Designing a small helical binder for a Clostridium thioredoxin family protein

The starting design is a 77-residue minibinder with three helices. It rests mainly through its first and third helices on a thioredoxin family protein from Clostridium. Every structure and binding outcome described here comes from computation, not from measurement.

Target sequence: MEELKGLSYDEYLKKATKEHLDMIKEQEELSVISGEGISEARRVSEDIVLRVYSETRCKDAATALPILLEMSKINPKIKLEFFSLEENKEKITNLIGKAKIPTILRVDKKGNVLGNYIEFPESVNKKINDSNKEKLVKEFRSGIYSKIIENEFLDLIKKEAY

Starting binder sequence: MSSKEEYIEDFEAQLEFLREEGLDEQAELTERYIDAVKSGAPAEEKMEVTDEMANQGLDAMESIHDAVLAREEKRRQ

The two are predicted to dock like this:
Amino acid sequence: MEELKGLSYDEYLKKATKEHLDMIKEQEELSVISGEGISEARRVSEDIVLRVYSETRCKDAATALPILLEMSKINPKIKLEFFSLEENKEKITNLIGKAKIPTILRVDKKGNVLGNYIEFPESVNKKINDSNKEKLVKEFRSGIYSKIIENEFLDLIKKEAY
Amino acid sequence: MSSKEEYIEDFEAQLEFLREEGLDEQAELTERYIDAVKSGAPAEEKMEVTDEMANQGLDAMESIHDAVLAREEKRRQ
Repeated sequence: MEELKGLSYDEYLKKATKEHLDMIKEQEELSVISGEGISEARRVSEDIVLRVYSETRCKDAATALPILLEMSKINPKIKLEFFSLEENKEKITNLIGKAKIPTILRVDKKGNVLGNYIEFPESVNKKINDSNKEKLVKEFRSGIYSKIIENEFLDLIKKEAY
Repeated sequence: MSSKEEYIEDFEAQLEFLREEGLDEQAELTERYIDAVKSGAPAEEKMEVTDEMANQGLDAMESIHDAVLAREEKRRQ
């Protein structure tokens, strides 16, 4: 599979407006990684690649990504590549059935998807409906799901590559 | 007002609702979180409370939603 290499986080942020950057900074203060998350991220012993399809305007991405970014900062073997979800909407829809922000894919050396995180943690996605979505999303953005997000990212980075 | 302050005000309103509806476990956790934030508790303590609150809230989501719908139906009468 021939795909363009993704952006670094710094390159991804260069696309952001001032308003995007202010929102991203604010969400960074609400979503935190635990000591356990730090320790487990350090233990990852093989190079892994996570492809992050996102937009700098998205508050849901700004809520989840700080936790993953801290894992990558702690352990350079956890490599993040950033892409526009909007520019890849058809590809992502064909690959996983939907195009949500953020979509995070762990890929192997052949480009096969080993795991994903799509929009919200799975436990939240299972509960969202038309009647509760506004409230659930507001709670998610408050940072109270930080440990749930962390655990799903730990599952993603700790999967055995084959 | 910061987003953090707005979220705390929303949790305070939610706490009042939870108490009125008798959703005692979730109310207790919500109160503990609010108190921890207002007292400046360490990040680890706040994270333990928020993890319990999030998981309990997700488990109780149908009950909470049903209570909201029942309250709204009552107001229309």

In helix 1, binder S3 hydrogen-bonds to target E26, Y7 lies against target L30, K138, R141 and S142, and D10 forms a salt bridge with target K138. Binder F11, Y33, T50 and M53, drawn from all three helices, gather around target I144. Along helix 3, M47 covers the target's V32–S34 loop, while A54 and L58 meet target Y145. Each mutant is made from, and compared with, the best design so far, called the template.

Mutant 1. What do F11Y and T50N do to affinity for the target? Prediction: they lower it sharply. In the template, binder F11 touches target S142 and I144, and T50 also touches I144. The mutant has no reliable bound structure. Both substitutions add polarity around a hydrophobic side chain, which may be costly, but their effects cannot be separated here.

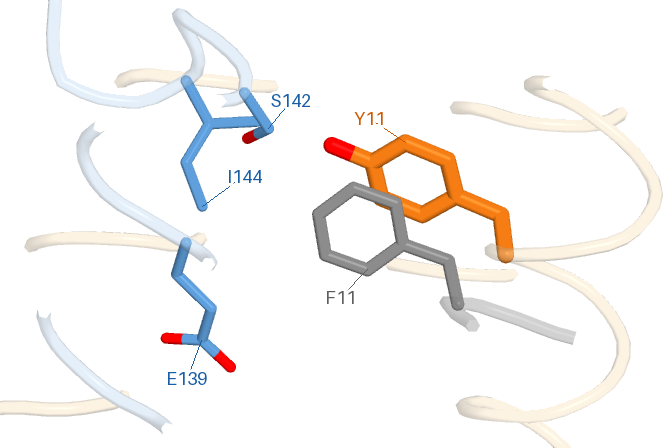
F11Y, overlaid on the earlier design's pose, near target E139, S142 and I144, with the old side chain gray, the new one orange and target residues blue. The close-ups each come from a single predicted structure, whose polar contacts are dashed; the description keeps to bonds found in a majority of the models.

Mutant 2. What's the binding verdict on M47L with A54S? Prediction: unfavorable, with weaker binding. Binder M47 spans target V32, I33, S34 and K147, and A54 rests on target Y145. Leucine has less reach than methionine, and serine puts a hydroxyl on a nonpolar contact. Either could matter, but the mutant's placement is too uncertain to tell.

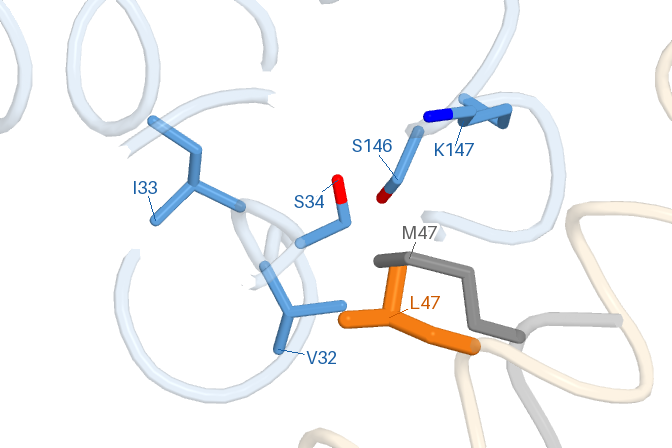
M47L beside target V32, I33, S34, S146 and K147.

Mutant 3. For binding to the target, is the A54Q variant an upgrade or a downgrade? Prediction: a large downgrade. The small methyl group of binder A54, against target Y145, gives way to a long polar side chain, and no dependable pose emerges. The site may have little room for bulk or polarity.

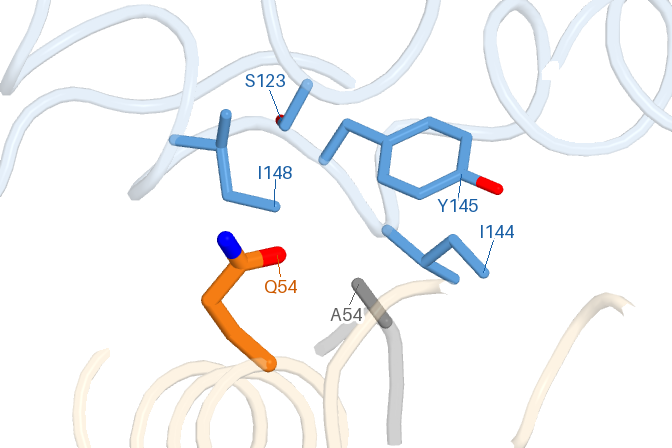
A54Q, overlaid on the earlier design's pose, near target S123, I144, Y145 and I148.

Mutant 4. What do S3L, T50N and M53F do to affinity? Prediction: they raise it greatly. Binder L3 gives up serine's side-chain hydrogen bond to target E26, keeps the backbone one, and extends its packing to target Q27 and K59. N50 still touches target I144, while F53 reaches beyond I144 to Y145 and I148. Binder K4 and Y7 also gain hydrogen bonds, to target E26 and Q27 respectively, although a few helix 3 contacts are lost. Broader nonpolar coverage plausibly helps, but no single substitution can claim the gain. All three enter the template.

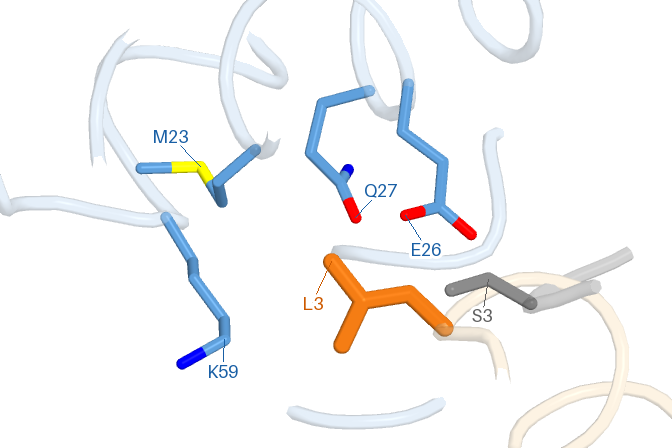
S3L among target M23, E26, Q27 and K59.

Mutant 5. What's the binding verdict on Y33L? Prediction: unfavorable, with much weaker binding. Binder Y33, in helix 2, lies against target S142 and I144 and hydrogen-bonds to their backbone. With leucine, the complex cannot be placed with confidence. A short, branched side chain probably covers this loop less well than a flat ring.

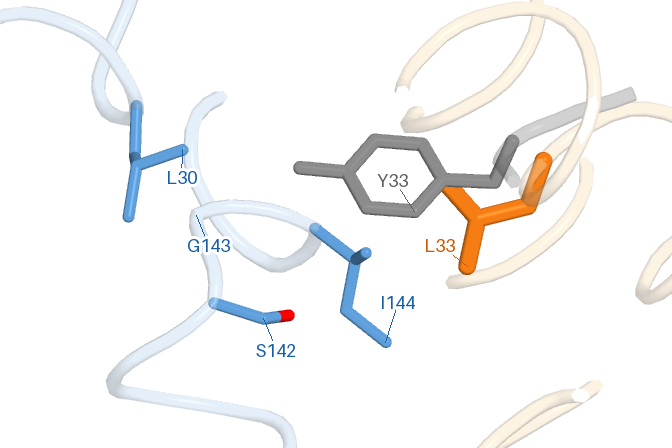
Y33L beside target L30, S142, G143 and I144.

Mutant 6. Is the variant with E6K, D51N and L69K an upgrade or a downgrade for binding? Prediction: a large downgrade. Reversing the charge at binder position 6 removes a salt bridge to target K138, and K69 loses leucine's contact with target S131. N51 sits closer to target K147 than aspartate does, but the backbone hydrogen bonds from binder L3 and K4 to target E26 disappear. Added positive charge may suit this lysine-rich surface poorly.

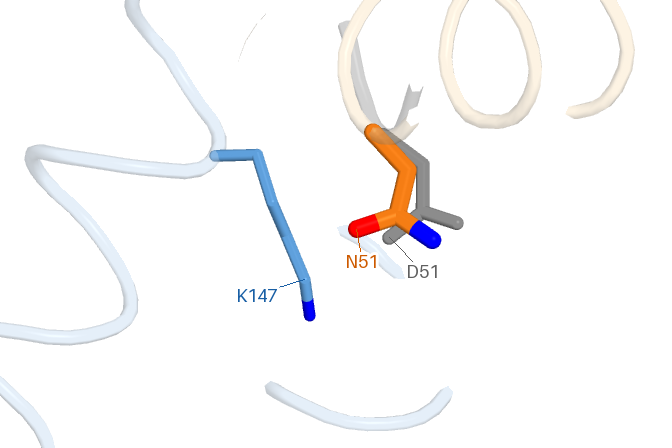
D51N next to target K147.

Mutant 7. What do F11Y, D51N and E62V do to affinity? Prediction: they lower it. Binder Y11 keeps phenylalanine's contacts and adds a hydrogen bond to target S142. N51 settles against target K147, and V62 replaces a salt bridge to target K127 with packing. Elsewhere, binder L3 leaves target K59 and A54 leaves target I148. These mixed changes single out no one cause.

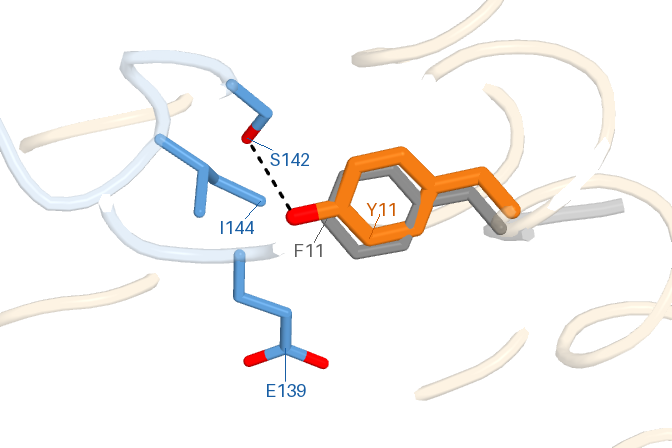
F11Y beside target E139, S142 and I144.

Mutant 8. What's the binding verdict on L3E, E6V and A54S? Prediction: unfavorable, with much weaker binding. Binder E3 gains a salt bridge to target K59 but loses leucine's contact with target Q27. V6 cannot keep the salt bridge to target K138. In this template binder A54 touches target K147 and I148, and serine retains only K147. The new charge pair apparently fails to repay the combined losses.

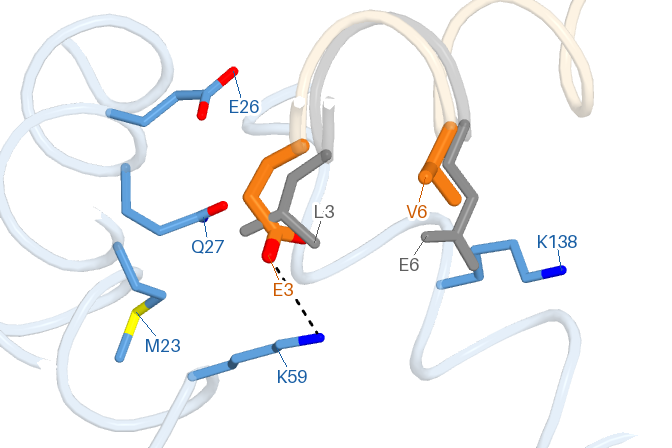
L3E and E6V with target M23, E26, Q27, K59 and K138.

Mutant 9. Is the K4R variant an upgrade or a downgrade for binding? Prediction: a large downgrade. Binder K4 makes a backbone hydrogen bond to target E26, whereas R4 only grazes target L30. Binder L3 also loses its bond to E26 and its contact with target K59, and Y7 stops packing against target Q27. The charge is unchanged, so the bulkier arginine tip may be unsettling the start of helix 1.

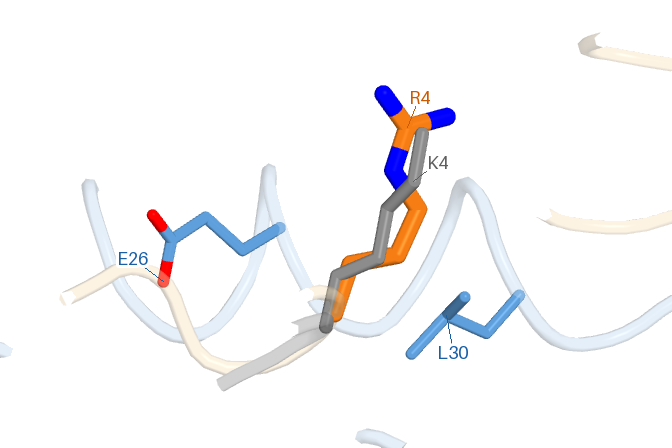
K4R near target E26 and L30.

Mutant 10. What do K46F, D51E and L69S do to affinity? Prediction: they lower it sharply. Binder F46 adds contact with target L30 and keeps V32, but cannot make lysine's hydrogen bond to the backbone of target E29. E51 reaches target K147, while S69 lets go of target S131. Despite some new polar contacts, binder L3, Y7 and F11 each lose a packing partner, suggesting that helix 1 sits less well.

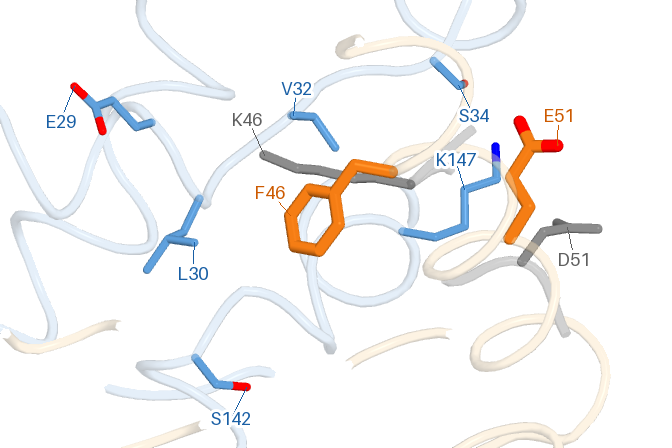
K46F and D51E with target E29, L30, V32, S34, S142 and K147.

Mutant 11. What's the binding verdict on F11R? Prediction: unfavorable, with much weaker binding. Binder F11 fits against target E139, S142 and I144. Arginine might seem a natural partner for E139, yet the mutant yields no trustworthy bound structure. Burying a charge beside I144 probably costs more than such a pairing could return.

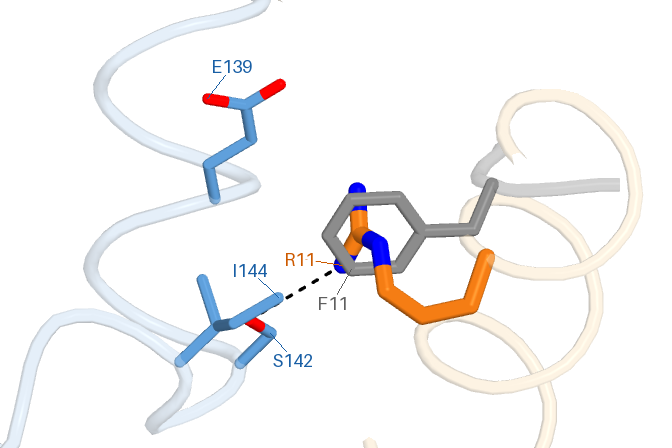
F11R beside target E139, S142 and I144.

Mutant 12. Is the variant with Y33F and D51N an upgrade or a downgrade for binding? Prediction: neither; a sideways move. Binder F33 loses tyrosine's hydrogen bonding but covers target S142, G143 and I144. N51, like aspartate, only brushes target K147. Set beside Y33L, this suggests that the ring matters more than its hydroxyl. The template stays as it is.

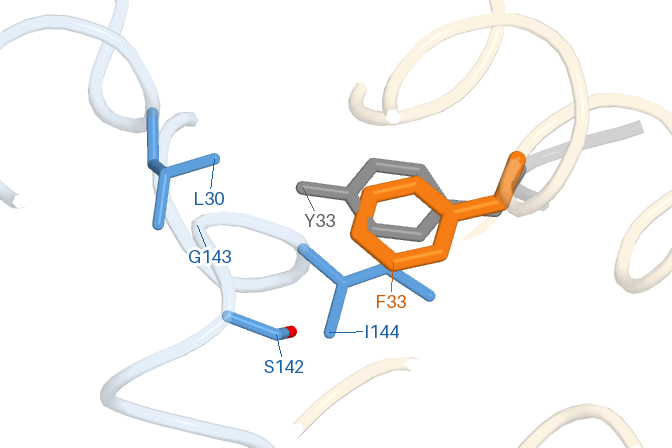
Y33F beside target L30, S142, G143 and I144.

Mutant 13. What does F11Y alone do to affinity? Prediction: it lowers it sharply. Binder Y11 retains target E139, S142 and I144 and hydrogen-bonds to S142. However, binder K4 loses its bond to target E26, Y7 its packing on target Q27, and H65 its contact with target L136. Accommodating the hydroxyl may shift the binder enough to outweigh the new bond.

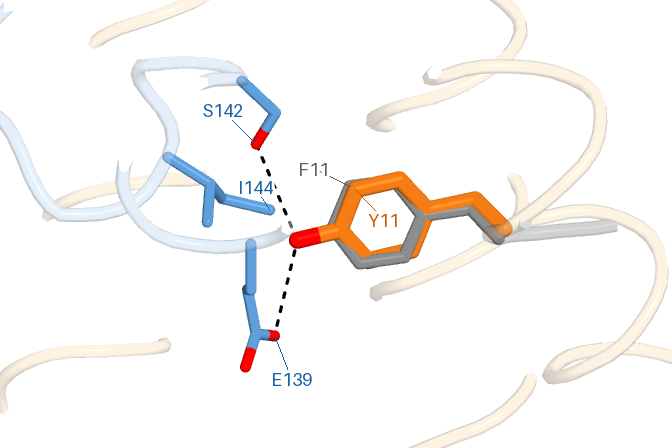
F11Y with target E139, S142 and I144.

Mutant 14. What's the binding verdict on F11Y with L69K? Prediction: unfavorable, with much weaker binding. Binder Y11 again bonds to target S142, and K69 keeps leucine's contact with target S131. Binder K4 loses its bond to target E26, and H65 parts from target L136 and E139. Since F11Y is very costly alone, this says little about L69K.

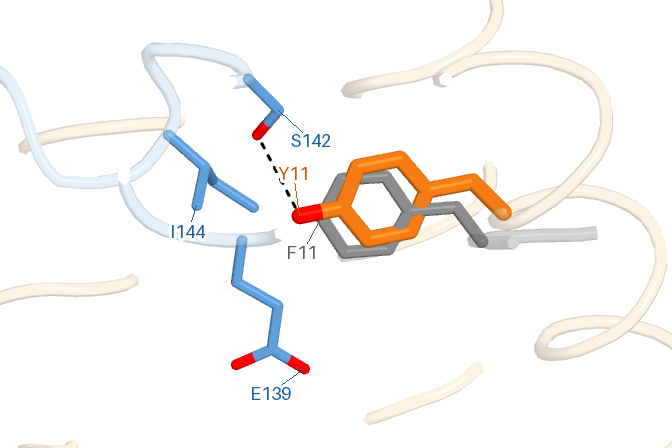
F11Y near target E139, S142 and I144.

Mutant 15. Is the variant with F17V and Y33F an upgrade or a downgrade for binding? Prediction: an upgrade. Binder position 17, in helix 1, has no lasting target contact with either side chain. F33 again trades hydrogen bonding for contact with target G143. Farther off, binder Q14 bonds to target E139, while V68 packs against target K135 and E72 forms a salt bridge with it. V17 might act indirectly through the binder's own packing, but it is never tested alone. Both substitutions join the template.

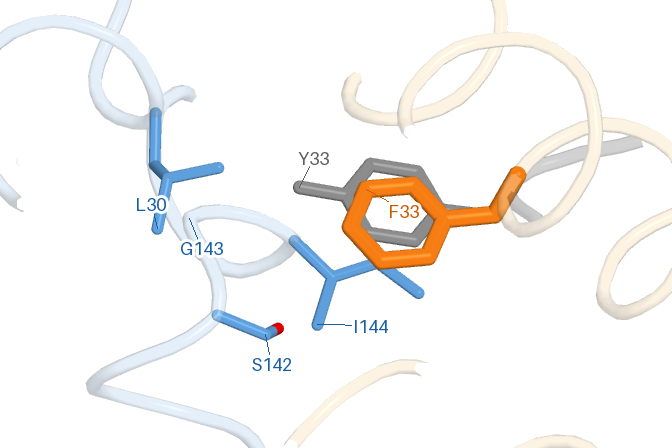
Y33F with target L30, S142, G143 and I144.

Mutant 16. What do L58V and L69F do to affinity? Prediction: they lower it. Binder L58 touches target S123, V124, K127 and Y145, and the shorter valine misses Y145. F69 loses leucine's contact with target K135, which also parts from binder D10, V68 and E72. New contacts from binder D10 and M61 to other target residues seem not to compensate.

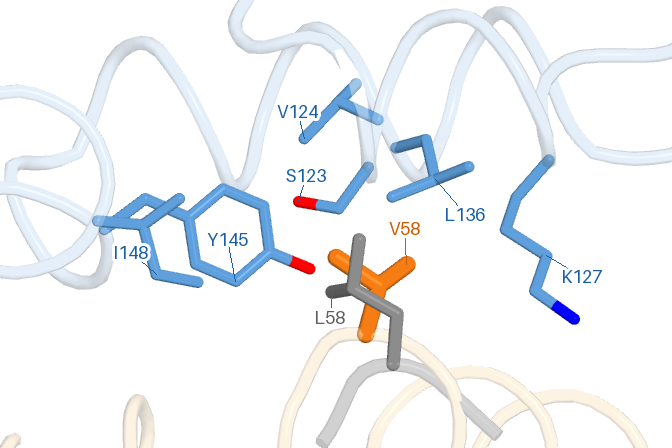
L58V among target S123, V124, K127, L136, Y145 and I148.

Mutant 17. What's the binding verdict on L3K with M47R? Prediction: unfavorable, with weaker binding. Binder K3 forms a salt bridge with target E26, but loses the backbone bond to it and brings positive charge close to target K59. R47 hydrogen-bonds to the backbone of target I33, yet gives up methionine's contacts with target S146 and K147. Both sites trade packing for a polar interaction near a target lysine, apparently a poor exchange overall.

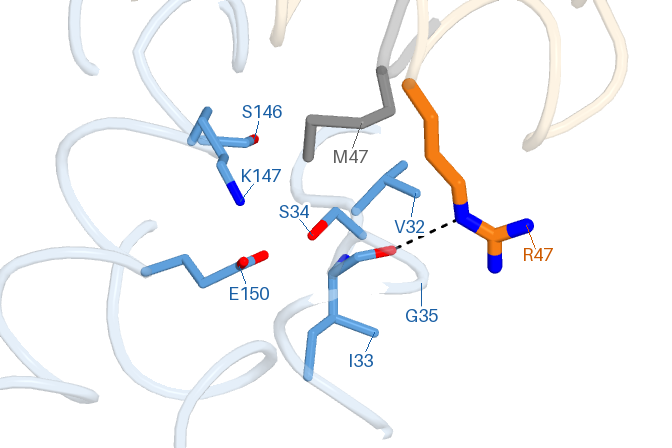
M47R beside target V32, I33, S34, G35, S146, K147 and E150.

Mutant 18. Is the E62V variant an upgrade or a downgrade for binding? Prediction: an upgrade. Binder E62 forms a salt bridge with target K127, whereas V62 packs against both K127 and target L136. Nearby, binder M61 gains contact with target E139 and H65 with target N132. Covering leucine and the hydrocarbon stem of lysine appears to be worth more than the charge pair. Its earlier setback in mutant 7 may reflect the accompanying F11Y. V62 enters the template.

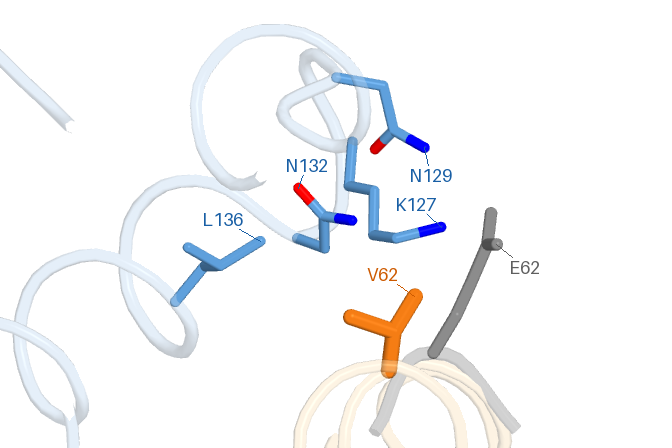
E62V among target K127, N129, N132 and L136.

Mutant 19. What do F11I and F33D do to affinity? Prediction: they lower it sharply. The two binder rings together cover target E139, S142, G143 and I144. I11 merely skims E139, and D33 keeps only I144, placing a charge against a hydrophobic side chain. Binder E6 and K46 also lose their polar links to target K138 and E29. Stripping both rings from one patch is the likely cause, though their shares are unknown.

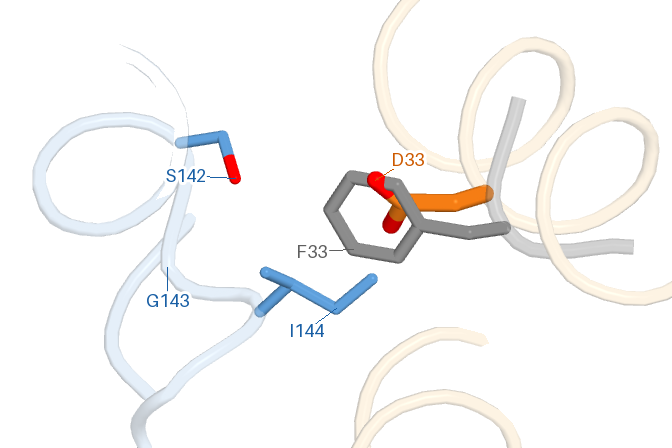
F33D beside target S142, G143 and I144.

The best design is mutant 18, which carries S3L, F17V, Y33F, T50N, M53F and E62V. Its interface is modelled with confidence, and it is predicted to bind far better than the starting design.

Final binder sequence: MSLKEEYIEDFEAQLEVLREEGLDEQAELTERFIDAVKSGAPAEEKMEVNDEFANQGLDAMVSIHDAVLAREEKRRQ

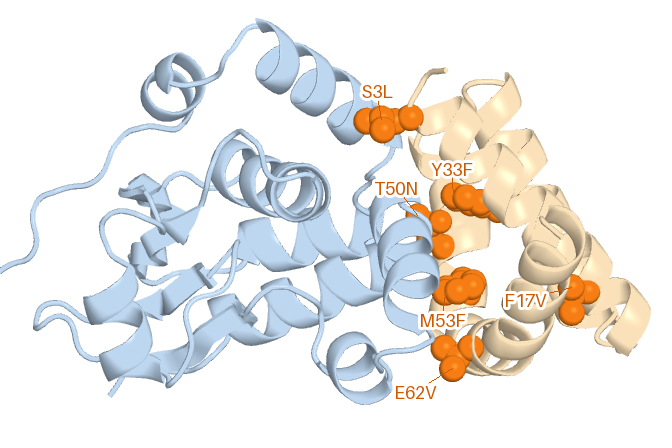
The whole final complex, with the target pale blue, the binder pale orange and side chains that differ from the start shown as orange spheres.

The predictions favor a binder that surrounds the target's S142–Y145 stretch, especially I144, with aromatic rings. That means phenylalanine at binder position 11 and phenylalanine or tyrosine at 33. The best design adds F53 there, along with N50, which hydrogen-bonds to target S146 and the backbone of G143. Both arrive together with L3, so their individual worth is unknown.

Around this center, the predictions favor nonpolar side chains of the right size: methionine at binder position 47 over the target's V32–S34 loop, a small alanine at 54, leucine at 58 reaching target Y145, and valine at 62 against target K127 and L136. The best design holds the rim with binder L3 and K4 at target E26, K46 at the backbone of target E29, and acidic E6, D10, D59 and E72 facing target lysines.

The predictions argue against tyrosine or arginine at binder position 11, leucine at 33, glutamine at 54 and arginine at 4. Charges at 3 or 47 and loss of the acid at 6 also fare poorly, though only in combinations. On this target, a new hydrogen bond or salt bridge is seldom predicted to make up for disturbed packing.